# Designing a minibinder against SecB

A protein surface made of strand, helix and loop poses a mixed chemical problem. A binder has to replace the hydrogen bonds that polar groups make with water, cover nonpolar side chains and accommodate nearby charges, all with a single fold. Here the target is the preprotein translocase subunit SecB from an unclassified Candidatus Altiarchaeales organism, and the binder has 83 residues.

Target sequence: MPVINVRITNINGNRNEKAKIKDNIEIKSNFRIVSTKMEKDNSGENLLRVNFSFDVQYNPSVGDIELKGYLLYKSPDLNKLVKESDDKITLEPDIIKEISTVILRESLLESSMIARKLRLPVPIRLPEITAKFQATEFAKAS

Starting binder: MNLGLMMIDFDEESPSIELKSTLKYIGSKIYVVFETKKGYLKVIYDRKTNTLKLLKIYAKNEKIKKKIEKVYEKWYEIAKEEN

Co-folded model of the target and the binder:
Amino acid sequence: MPVINVRITNINGNRNEKAKIKDNIEIKSNFRIVSTKMEKDNSGENLLRVNFSFDVQYNPSVGDIELKGYLLYKSPDLNKLVKESDDKITLEPDIIKEISTVILRESLLESSMIARKLRLPVPIRLPEITAKFQATEFAKAS
Amino acid sequence: MNLGLMMIDFDEESPSIELKSTLKYIGSKIYVVFETKKGYLKVIYDRKTNTLKLLKIYAKNEKIKKKIEKVYEKWYEIAKEEN
């Protein structure tokens, strides 16, 4: 598997102790690939570093969770999959799909654990159906 | 979120990817929005009957719209299996 490291580097979680959770809670999630960078490991091999963020808002004013992290992507054909210009790195769609899948899986797992500790609704309740499907599909690939 | 990943897979090259999802709980029903820069999918999922109702699909073009329709169809089949 080309993804060799996934690291959550910042975790922030908040619960408003005055807020009561009602049937009408709204959970908004935002996943972002923030930036990428071409790097070299100690052996001089090319790596793609992908910085990401995942945040969850529990409305109205119930709480929030914020995750930031990165992953490293390593492939012998990385130079062919990545086009670098002055300020931008352009990725082929297949690599974007692969890294997004890993990031979302890890972010949902971590945010669910944080939500449990803060007594917030687990943000993957509808993703329970989606996560079940995702786990089956990608568990065999990993 | 696997369904959200299918929304990202719109034959689009981008150094920055963003996916938003919104879940609003009202009784047994969950109003769901998956949203990207290229389009969105809005549905109602009823937890008690394990059924989906399509509210709206928006897409920049017909090719993307058909991909989003496939996301809804796949979700519908998954929801049926949970019943």

Every structure and every effect on binding below is computed rather than measured. Each trial makes substitutions in the template, the best binder so far, and is compared with it.

## Trial 1

Do leucine 5 to asparagine and threonine 22 to asparagine leave the target bound more firmly than the template does?

Result: No, far less firmly, the prediction says. In the template, Leu5 on the first helix rests against target Ser100, Thr101 and Leu104, while Thr22 on the first strand meets target Glu26 and Lys28. The variant cannot be placed reliably. Losing a nonpolar helix contact may matter, but either substitution could be responsible.

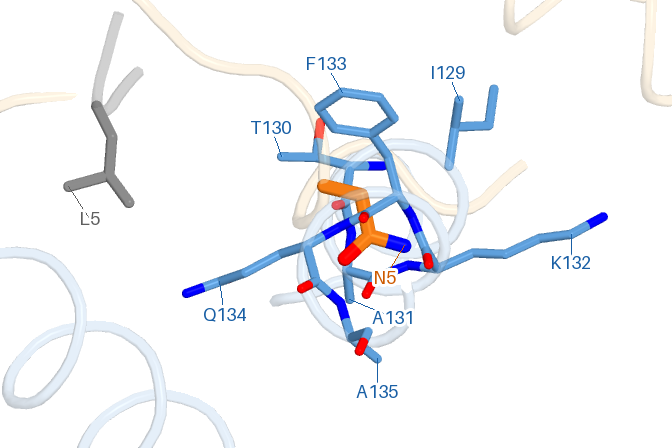
Leucine 5 (gray) to asparagine (orange), overlaid on the template's pose, with target residues Ile129 through Ala135 in blue. In every panel, a dashed line is a polar contact in that particular model; the text counts only contacts that most of the models share.

## Trial 2

What do lysine 20 to glutamate and serine 21 to asparagine do to the interaction?

Result: They are predicted to loosen it. On the template's first strand, Lys20 lies against target Asn30, and Ser21 shares a backbone hydrogen bond with target Ser29. The variant's position is uncertain, so its contacts offer no explanation.

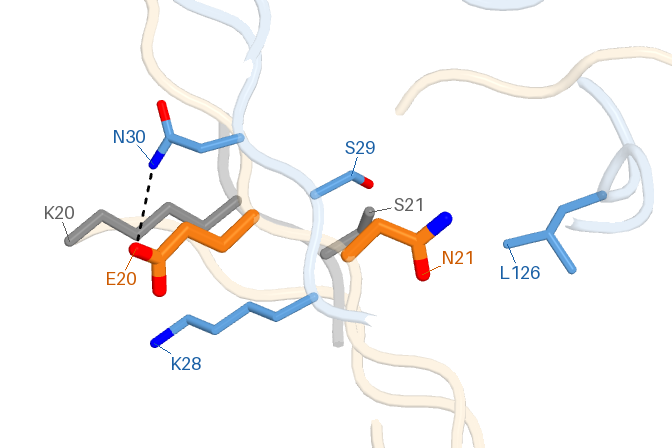
Lysine 20 to glutamate and serine 21 to asparagine, with target Lys28, Ser29, Asn30 and Leu126.

## Trial 3

Does leucine 3 to glutamine, with lysine 74 to histidine, improve binding, or is it a liability?

Result: The pair is a large predicted liability. Neither helical position holds a lasting contact with the target in the template, yet the variant finds no dependable placement. Direct contacts do not explain the loss.

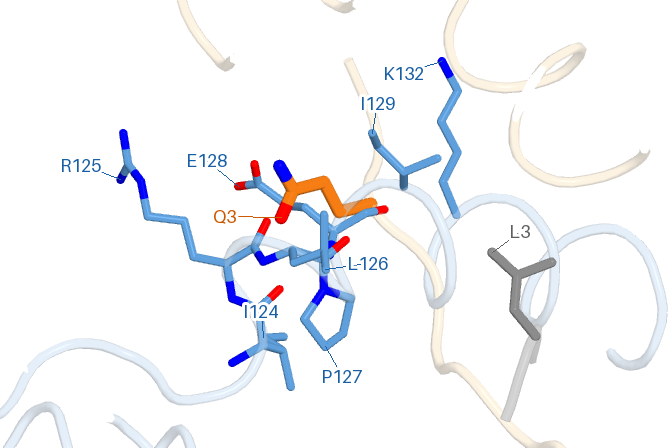
Leucine 3 to glutamine, overlaid on the template's pose, with target Ile124 through Ile129.

## Trial 4

If leucine 19 to glutamine is the only difference from the template, does binding remain the same?

Result: No, predicted binding decreases. The backbone of binder Leu19 pairs with target Phe31. In a different pose, Gln19 pairs with target Ser29, touches target Arg125 and Leu126, and hydrogen bonds to the latter's backbone. A polar amide may be poorly suited to the original site on the strand.

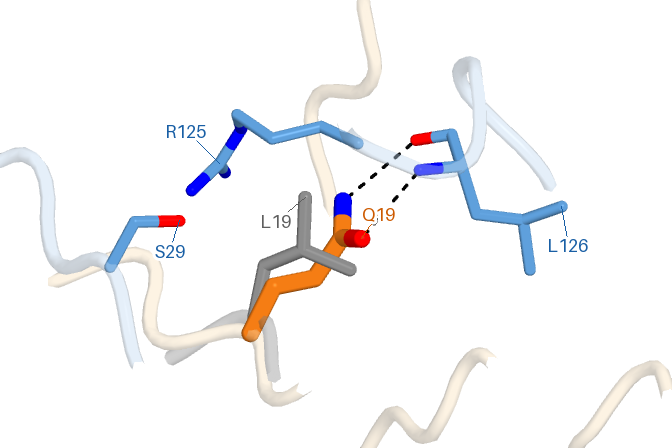
Leucine 19 to glutamine, with the old binder overlaid on the new pose beside target Ser29, Arg125 and Leu126.

## Trial 5

Will leucine 19 to valine let the binder engage the target more strongly?

Result: Yes, far more strongly in the prediction, and this variant becomes the template. Val19 keeps the backbone bond to target Phe31 and now also nestles against that residue. Valine's branched, nonpolar side chain favors strands, which may help it here. The pose adjusts: binder Met7 reaches target Leu104, Ile8 trades target Phe31 for Arg105, and Asp11 hydrogen bonds to target Ser100, while Leu5 leaves target Ser100 and Thr101.

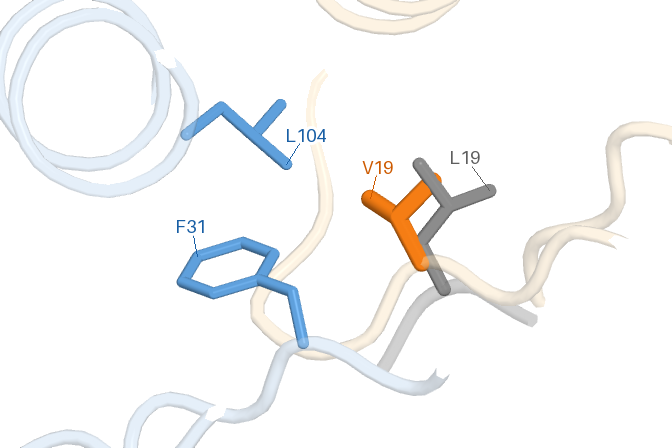
Leucine 19 to valine, with target Phe31 and Leu104.

## Trial 6

Weaker or stronger: the binder with isoleucine 8 to leucine and glutamate 82 to glutamine?

Result: Much weaker, as modelled. Binder residue 8 slides from target Arg105 and Leu108 to Thr101 and Leu104, and binder residue 82 gains a contact with target Glu128. Isoleucine's shape may help seat the first helix, though its effect is not isolated.

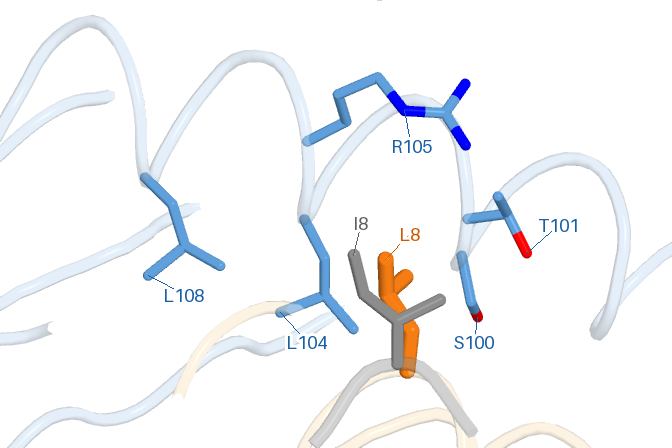
Isoleucine 8 to leucine, with target Thr101, Leu104, Arg105 and Leu108.

## Trial 7

Is the target held more firmly after isoleucine 26 to valine and tyrosine 45 to aspartate?

Result: No, the expected hold is less firm. Binder residue 26 stays at the fringe, while Asp45 forms a salt bridge with target Arg125 where tyrosine has no regular partner. The binder moves, and its Met7, Ile8 and Asp11 lose their respective links to target Leu104, Arg105 and Ser100. The gains, including a salt bridge from binder Asp9 to target Lys97, apparently do not compensate.

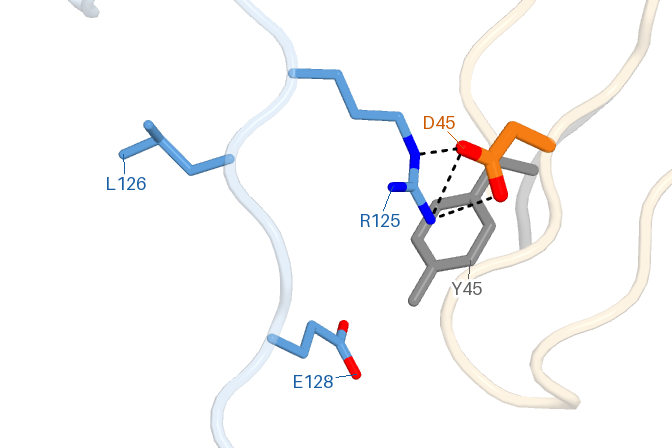
Tyrosine 45 to aspartate, with target Arg125, Leu126 and Glu128.

## Trial 8

Are asparagine 2 to glutamine and tyrosine 45 to methionine an improvement or a liability?

Result: They are a serious liability for predicted binding. Binder residue 2 loses a faint touch on target Ile124, and Met45 settles against target Pro127 and Glu128. Binder Met1 and Leu5 move onto target Leu104, but the same helix links disappear as in trial 7, suggesting that the helix's seating matters.

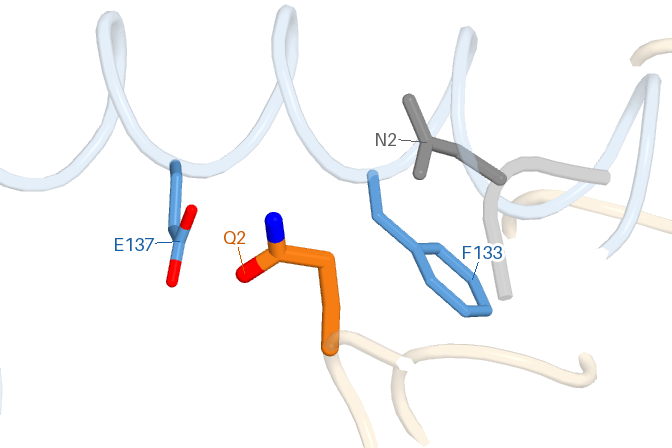
Asparagine 2 to glutamine, with the old binder overlaid on the new pose beside target Phe133 and Glu137.

## Trial 9

With glutamate 77 to lysine as the only change, does binding stay the same?

Result: No, computed binding falls sharply. This charge reversal sits on the binder's second helix, where neither side chain keeps contact with the target. Binder Tyr25 stops resting on target Ile25, but that hardly explains so large an effect.

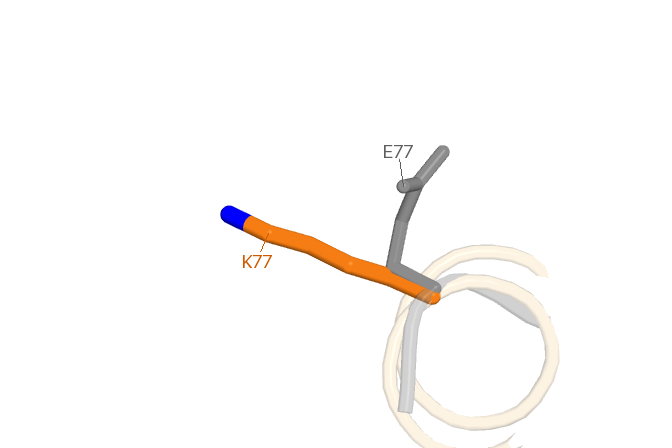
Glutamate 77 to lysine, with the old binder overlaid on the new pose and no target residue near enough to draw.

## Trial 10

Will isoleucine 17 to threonine and isoleucine 30 to alanine make the binder engage more strongly?

Result: No, it is predicted to engage far less strongly. Binder Ile17, in the loop before the first strand, covers target Ile33 and Ile96. The smaller, more polar threonine keeps only the backbone bond to target Ile33, and the pose shifts. Binder residue 30 has no regular target partner either way, although shrinking it could disturb the fold.

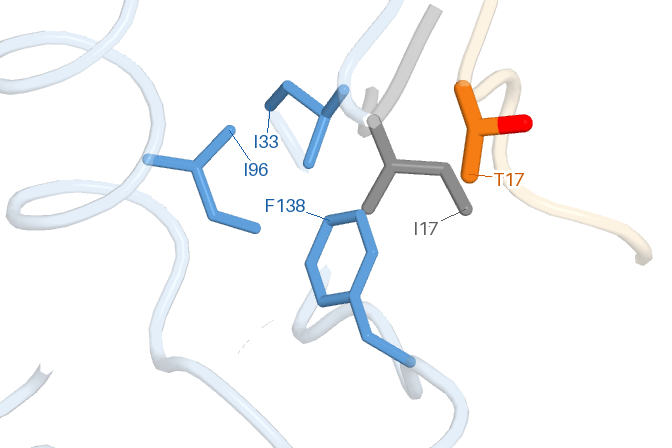
Isoleucine 17 to threonine, with target Ile33, Ile96 and Phe138.

## Trial 11

Is binding weaker or stronger with serine 16 to alanine?

Result: Far weaker, by prediction. Binder Ser16 only grazes target Phe31, Ile96 and Ser100, and alanine brushes target Ile33 instead. As the binder moves, its Ile8 leaves target Arg105 and its Asp11 leaves target Ser100 and Leu104. In this template, the loop may influence where the helix sits.

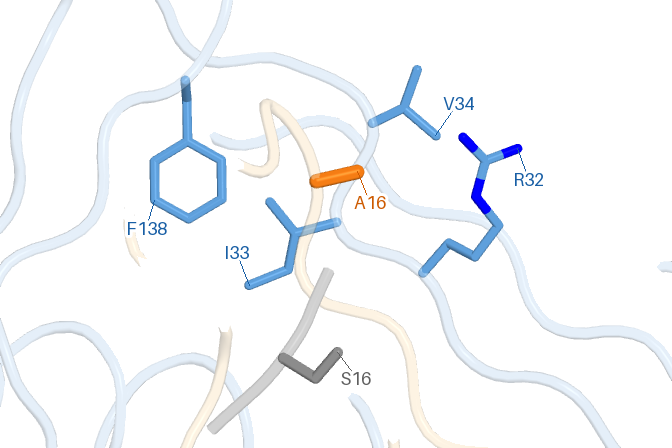
Serine 16 to alanine, with the old binder overlaid on the new pose beside target Arg32, Ile33 and Val34.

## Trial 12

Do isoleucine 17 to phenylalanine and glutamate 82 to threonine give a firmer hold on the target?

Result: No, the modelled hold is much less firm. Binder Phe17 keeps both packing and backbone bonding with target Ile33, but exchanges target Ile96 for Phe31 in a shifted pose. Binder residue 82 has no lasting contact before or after. The ring may fit less well than isoleucine, though the substitutions cannot be separated.

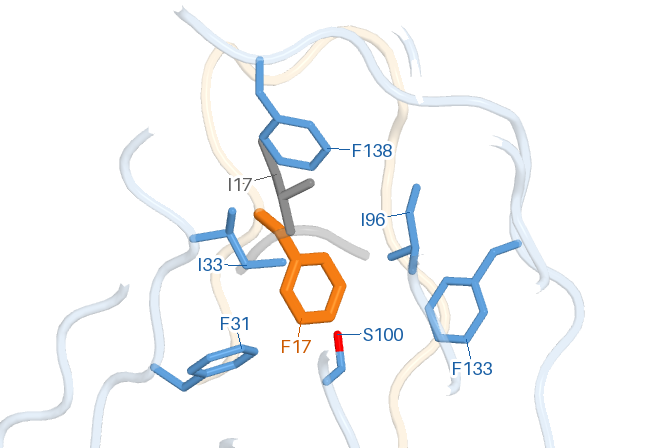
Isoleucine 17 to phenylalanine, with target Phe31, Ile33, Ile96 and Ser100.

## Trial 13

Does glycine 4 to alanine, with valine 19 to phenylalanine, help binding or hinder it?

Result: The pair hinders predicted binding. Binder Ala4 presses on target Ile124, which glycine only skims, and Phe19 retains valine's contacts with target Phe31. The pose shifts, costing helix contacts with target Leu104 and Arg105 and a hydrogen bond from binder Ser21 to target Ser29. Added bulk at either position may displace the binder.

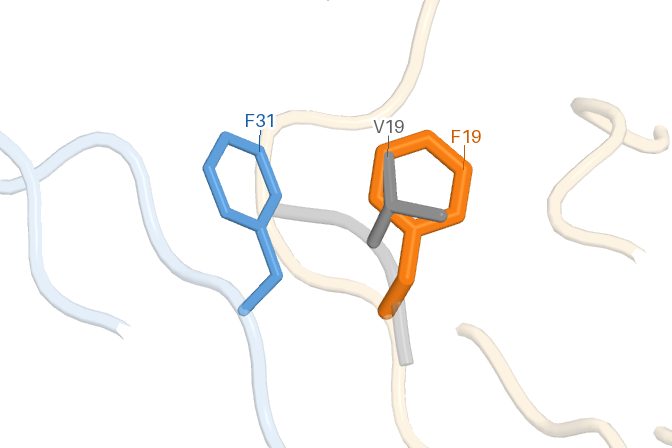
Valine 19 to phenylalanine, with target Phe31.

## Trial 14

If only leucine 3 to phenylalanine and glutamate 18 to aspartate distinguish the variant, is binding unchanged?

Result: No, it is expected to decrease greatly. Binder Glu18 hydrogen bonds to target Asn30 and lies against it and Arg32. Aspartate keeps only the contact with target Arg32, perhaps because it is shorter. Binder residue 3 loses its slight touch on target Ile124, and the helix links lost in trial 7 go again.

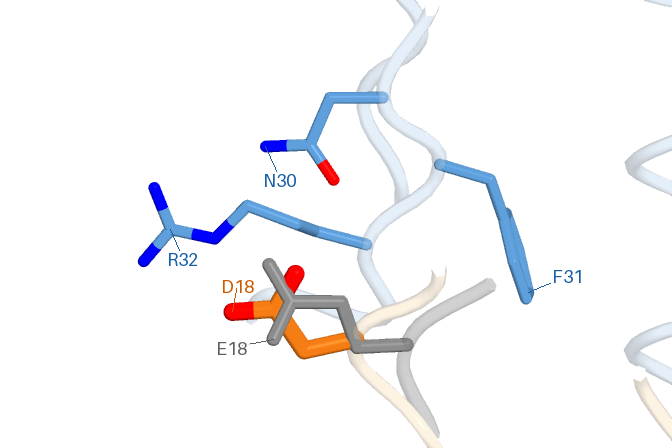
Glutamate 18 to aspartate, with target Asn30, Phe31 and Arg32.

## Trial 15

Will valine 19 to phenylalanine and arginine 47 to glutamate let the binder engage more strongly?

Result: Yes, predicted binding is stronger, and both substitutions enter the template. Binder Phe19 keeps its contacts with target Phe31 and extends to Leu104, bridging the target's strand and helix. Binder Asn2 gains target Pro127, and binder Leu3 and Met7 gain target Ile124, although hydrogen bonds to target Asn30 and Ser29 are lost. Neither side chain at binder position 47 has a consistent partner here, but a negative charge may better suit target Arg125. Neither substitution earns the credit alone.

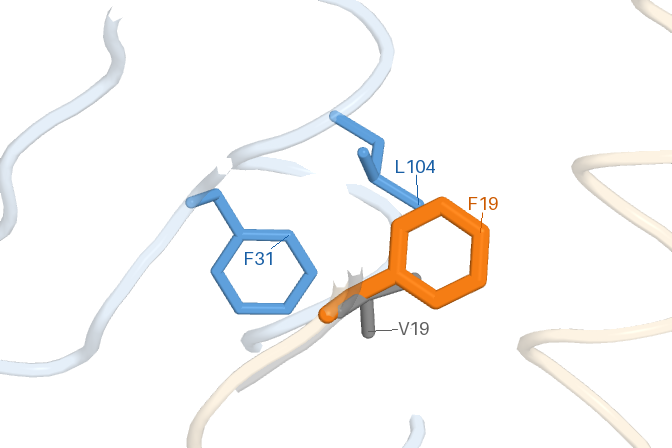
Valine 19 to phenylalanine, with target Phe31 and Leu104.

## Trial 16

Weaker or stronger: the binder with glutamate 12 to methionine and serine 16 to alanine?

Result: Stronger, as computed, and the template takes on both. Binder Met12 lies along target Lys97 as glutamate does, Ala16 keeps serine's faint contacts, and Glu18 recovers its hydrogen bond to target Asn30. Since Ala16 alone fares badly in trial 11, its effect seems to depend on the surrounding sequence.

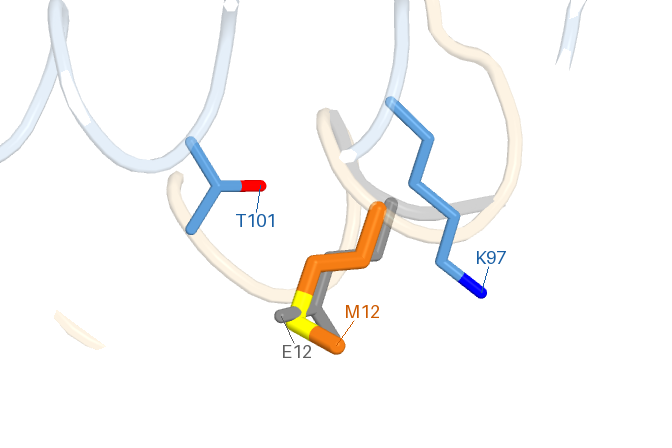
Glutamate 12 to methionine, with target Lys97 and Thr101.

## Trial 17

Does aspartate 11 to alanine leave the target more firmly bound?

Result: No, about as firmly in the prediction, so the template keeps Asp11. Alanine gives up hydrogen bonds to target Ser100 and Thr101 and most of the contact with Leu104, while binder Leu5 gains target Leu126. Those hydrogen bonds may do little more than repay the cost of taking a charged group out of water.

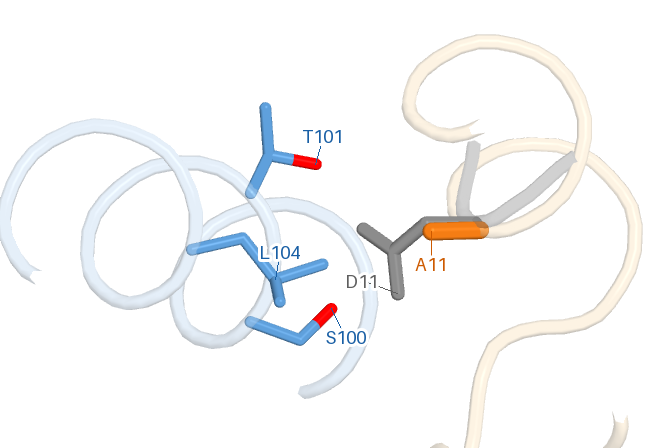
Aspartate 11 to alanine, with target Ser100, Thr101 and Leu104.

## Trial 18

What does asparagine 2 to valine do to the interaction?

Result: It loosens the modelled interaction. Binder Asn2 sits against target Pro127, whereas valine finds no stable partner. Binder Met1 takes over that contact, but the backbone bond between binder Gly4 and target Arg125 is lost. Asparagine may help align the start of the binder with this target loop.

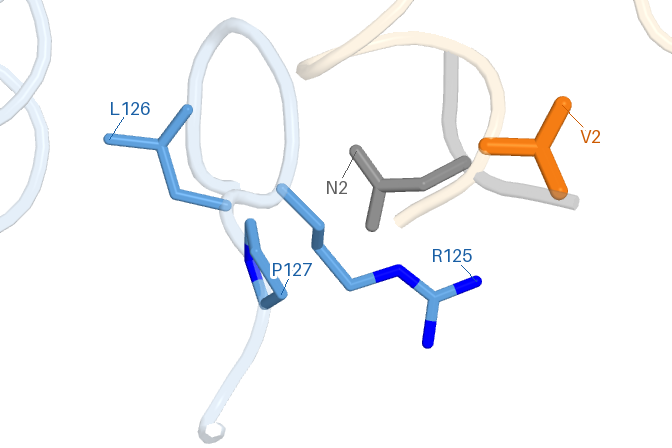
Asparagine 2 to valine, with target Arg125, Leu126 and Pro127.

## Trial 19

Do methionine 12 to glutamine and lysine 20 to glycine improve binding, or are they a liability?

Result: Neither; predicted binding is about the same, and the template stands. Binder Gln12 still meets target Lys97, while Gly20 loses most of lysine's contact with target Asn30. Binder Glu18 swaps its hydrogen bond to target Asn30 for a salt bridge with target Arg32, and binder Leu5 gains target Leu126, so gains may offset losses.

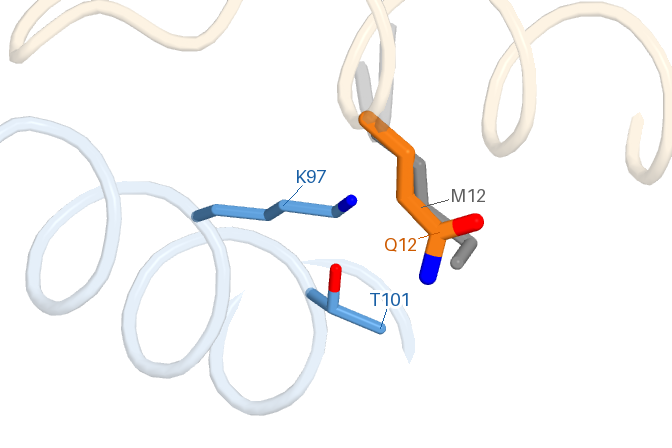
Methionine 12 to glutamine, with target Lys97 and Thr101.

## What does this target want from a binder?

The best design comes from trial 16 and is predicted to bind far better than the start. It carries glutamate 12 to methionine, serine 16 to alanine, leucine 19 to phenylalanine and arginine 47 to glutamate.

Final binder: MNLGLMMIDFDMESPAIEFKSTLKYIGSKIYVVFETKKGYLKVIYDEKTNTLKLLKIYAKNEKIKKKIEKVYEKWYEIAKEEN

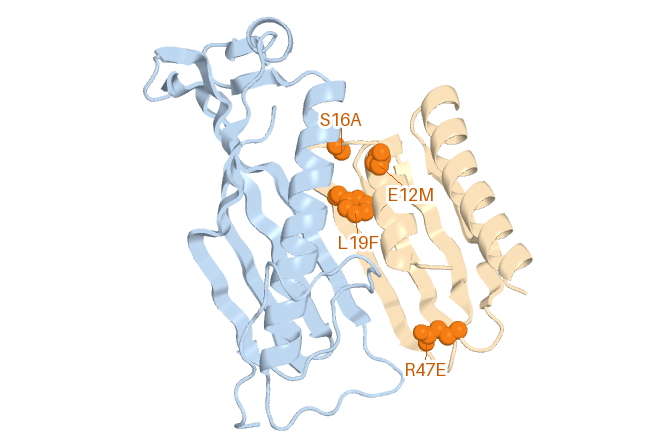
The whole final complex, with the target pale blue, the binder pale orange and side chains that differ from the start as orange spheres.

The predictions favor a binder that pairs its backbone with the target's, joining binder residues 17, 19, 21, 23 and 25 to target Ile33, Phe31, Ser29, Ile27 and Ile25. Position 19 does best with a nonpolar side chain that reaches target Phe31: valine gives the only isolated gain, and phenylalanine succeeds alongside Glu47. Isoleucine at 17 and glutamate at 18 appear worth keeping, though that evidence comes from paired substitutions.

They also favor nonpolar side chains on the binder's first helix, with Met7 and Ile8 against target Leu104 and Leu3 against target Ile124. Binder Asn2 and Gly4 hold the target's loop at Pro127 and Arg125, and in the final model binder Glu47 forms a salt bridge with that arginine. There is more freedom at binder position 11, which accepts alanine, and at 12 and 20, which together accept glutamine and glycine.

The predictions argue against glutamine at 19, valine at 2 and lysine at 77, and against adding peripheral contacts at the cost of unseating the first helix.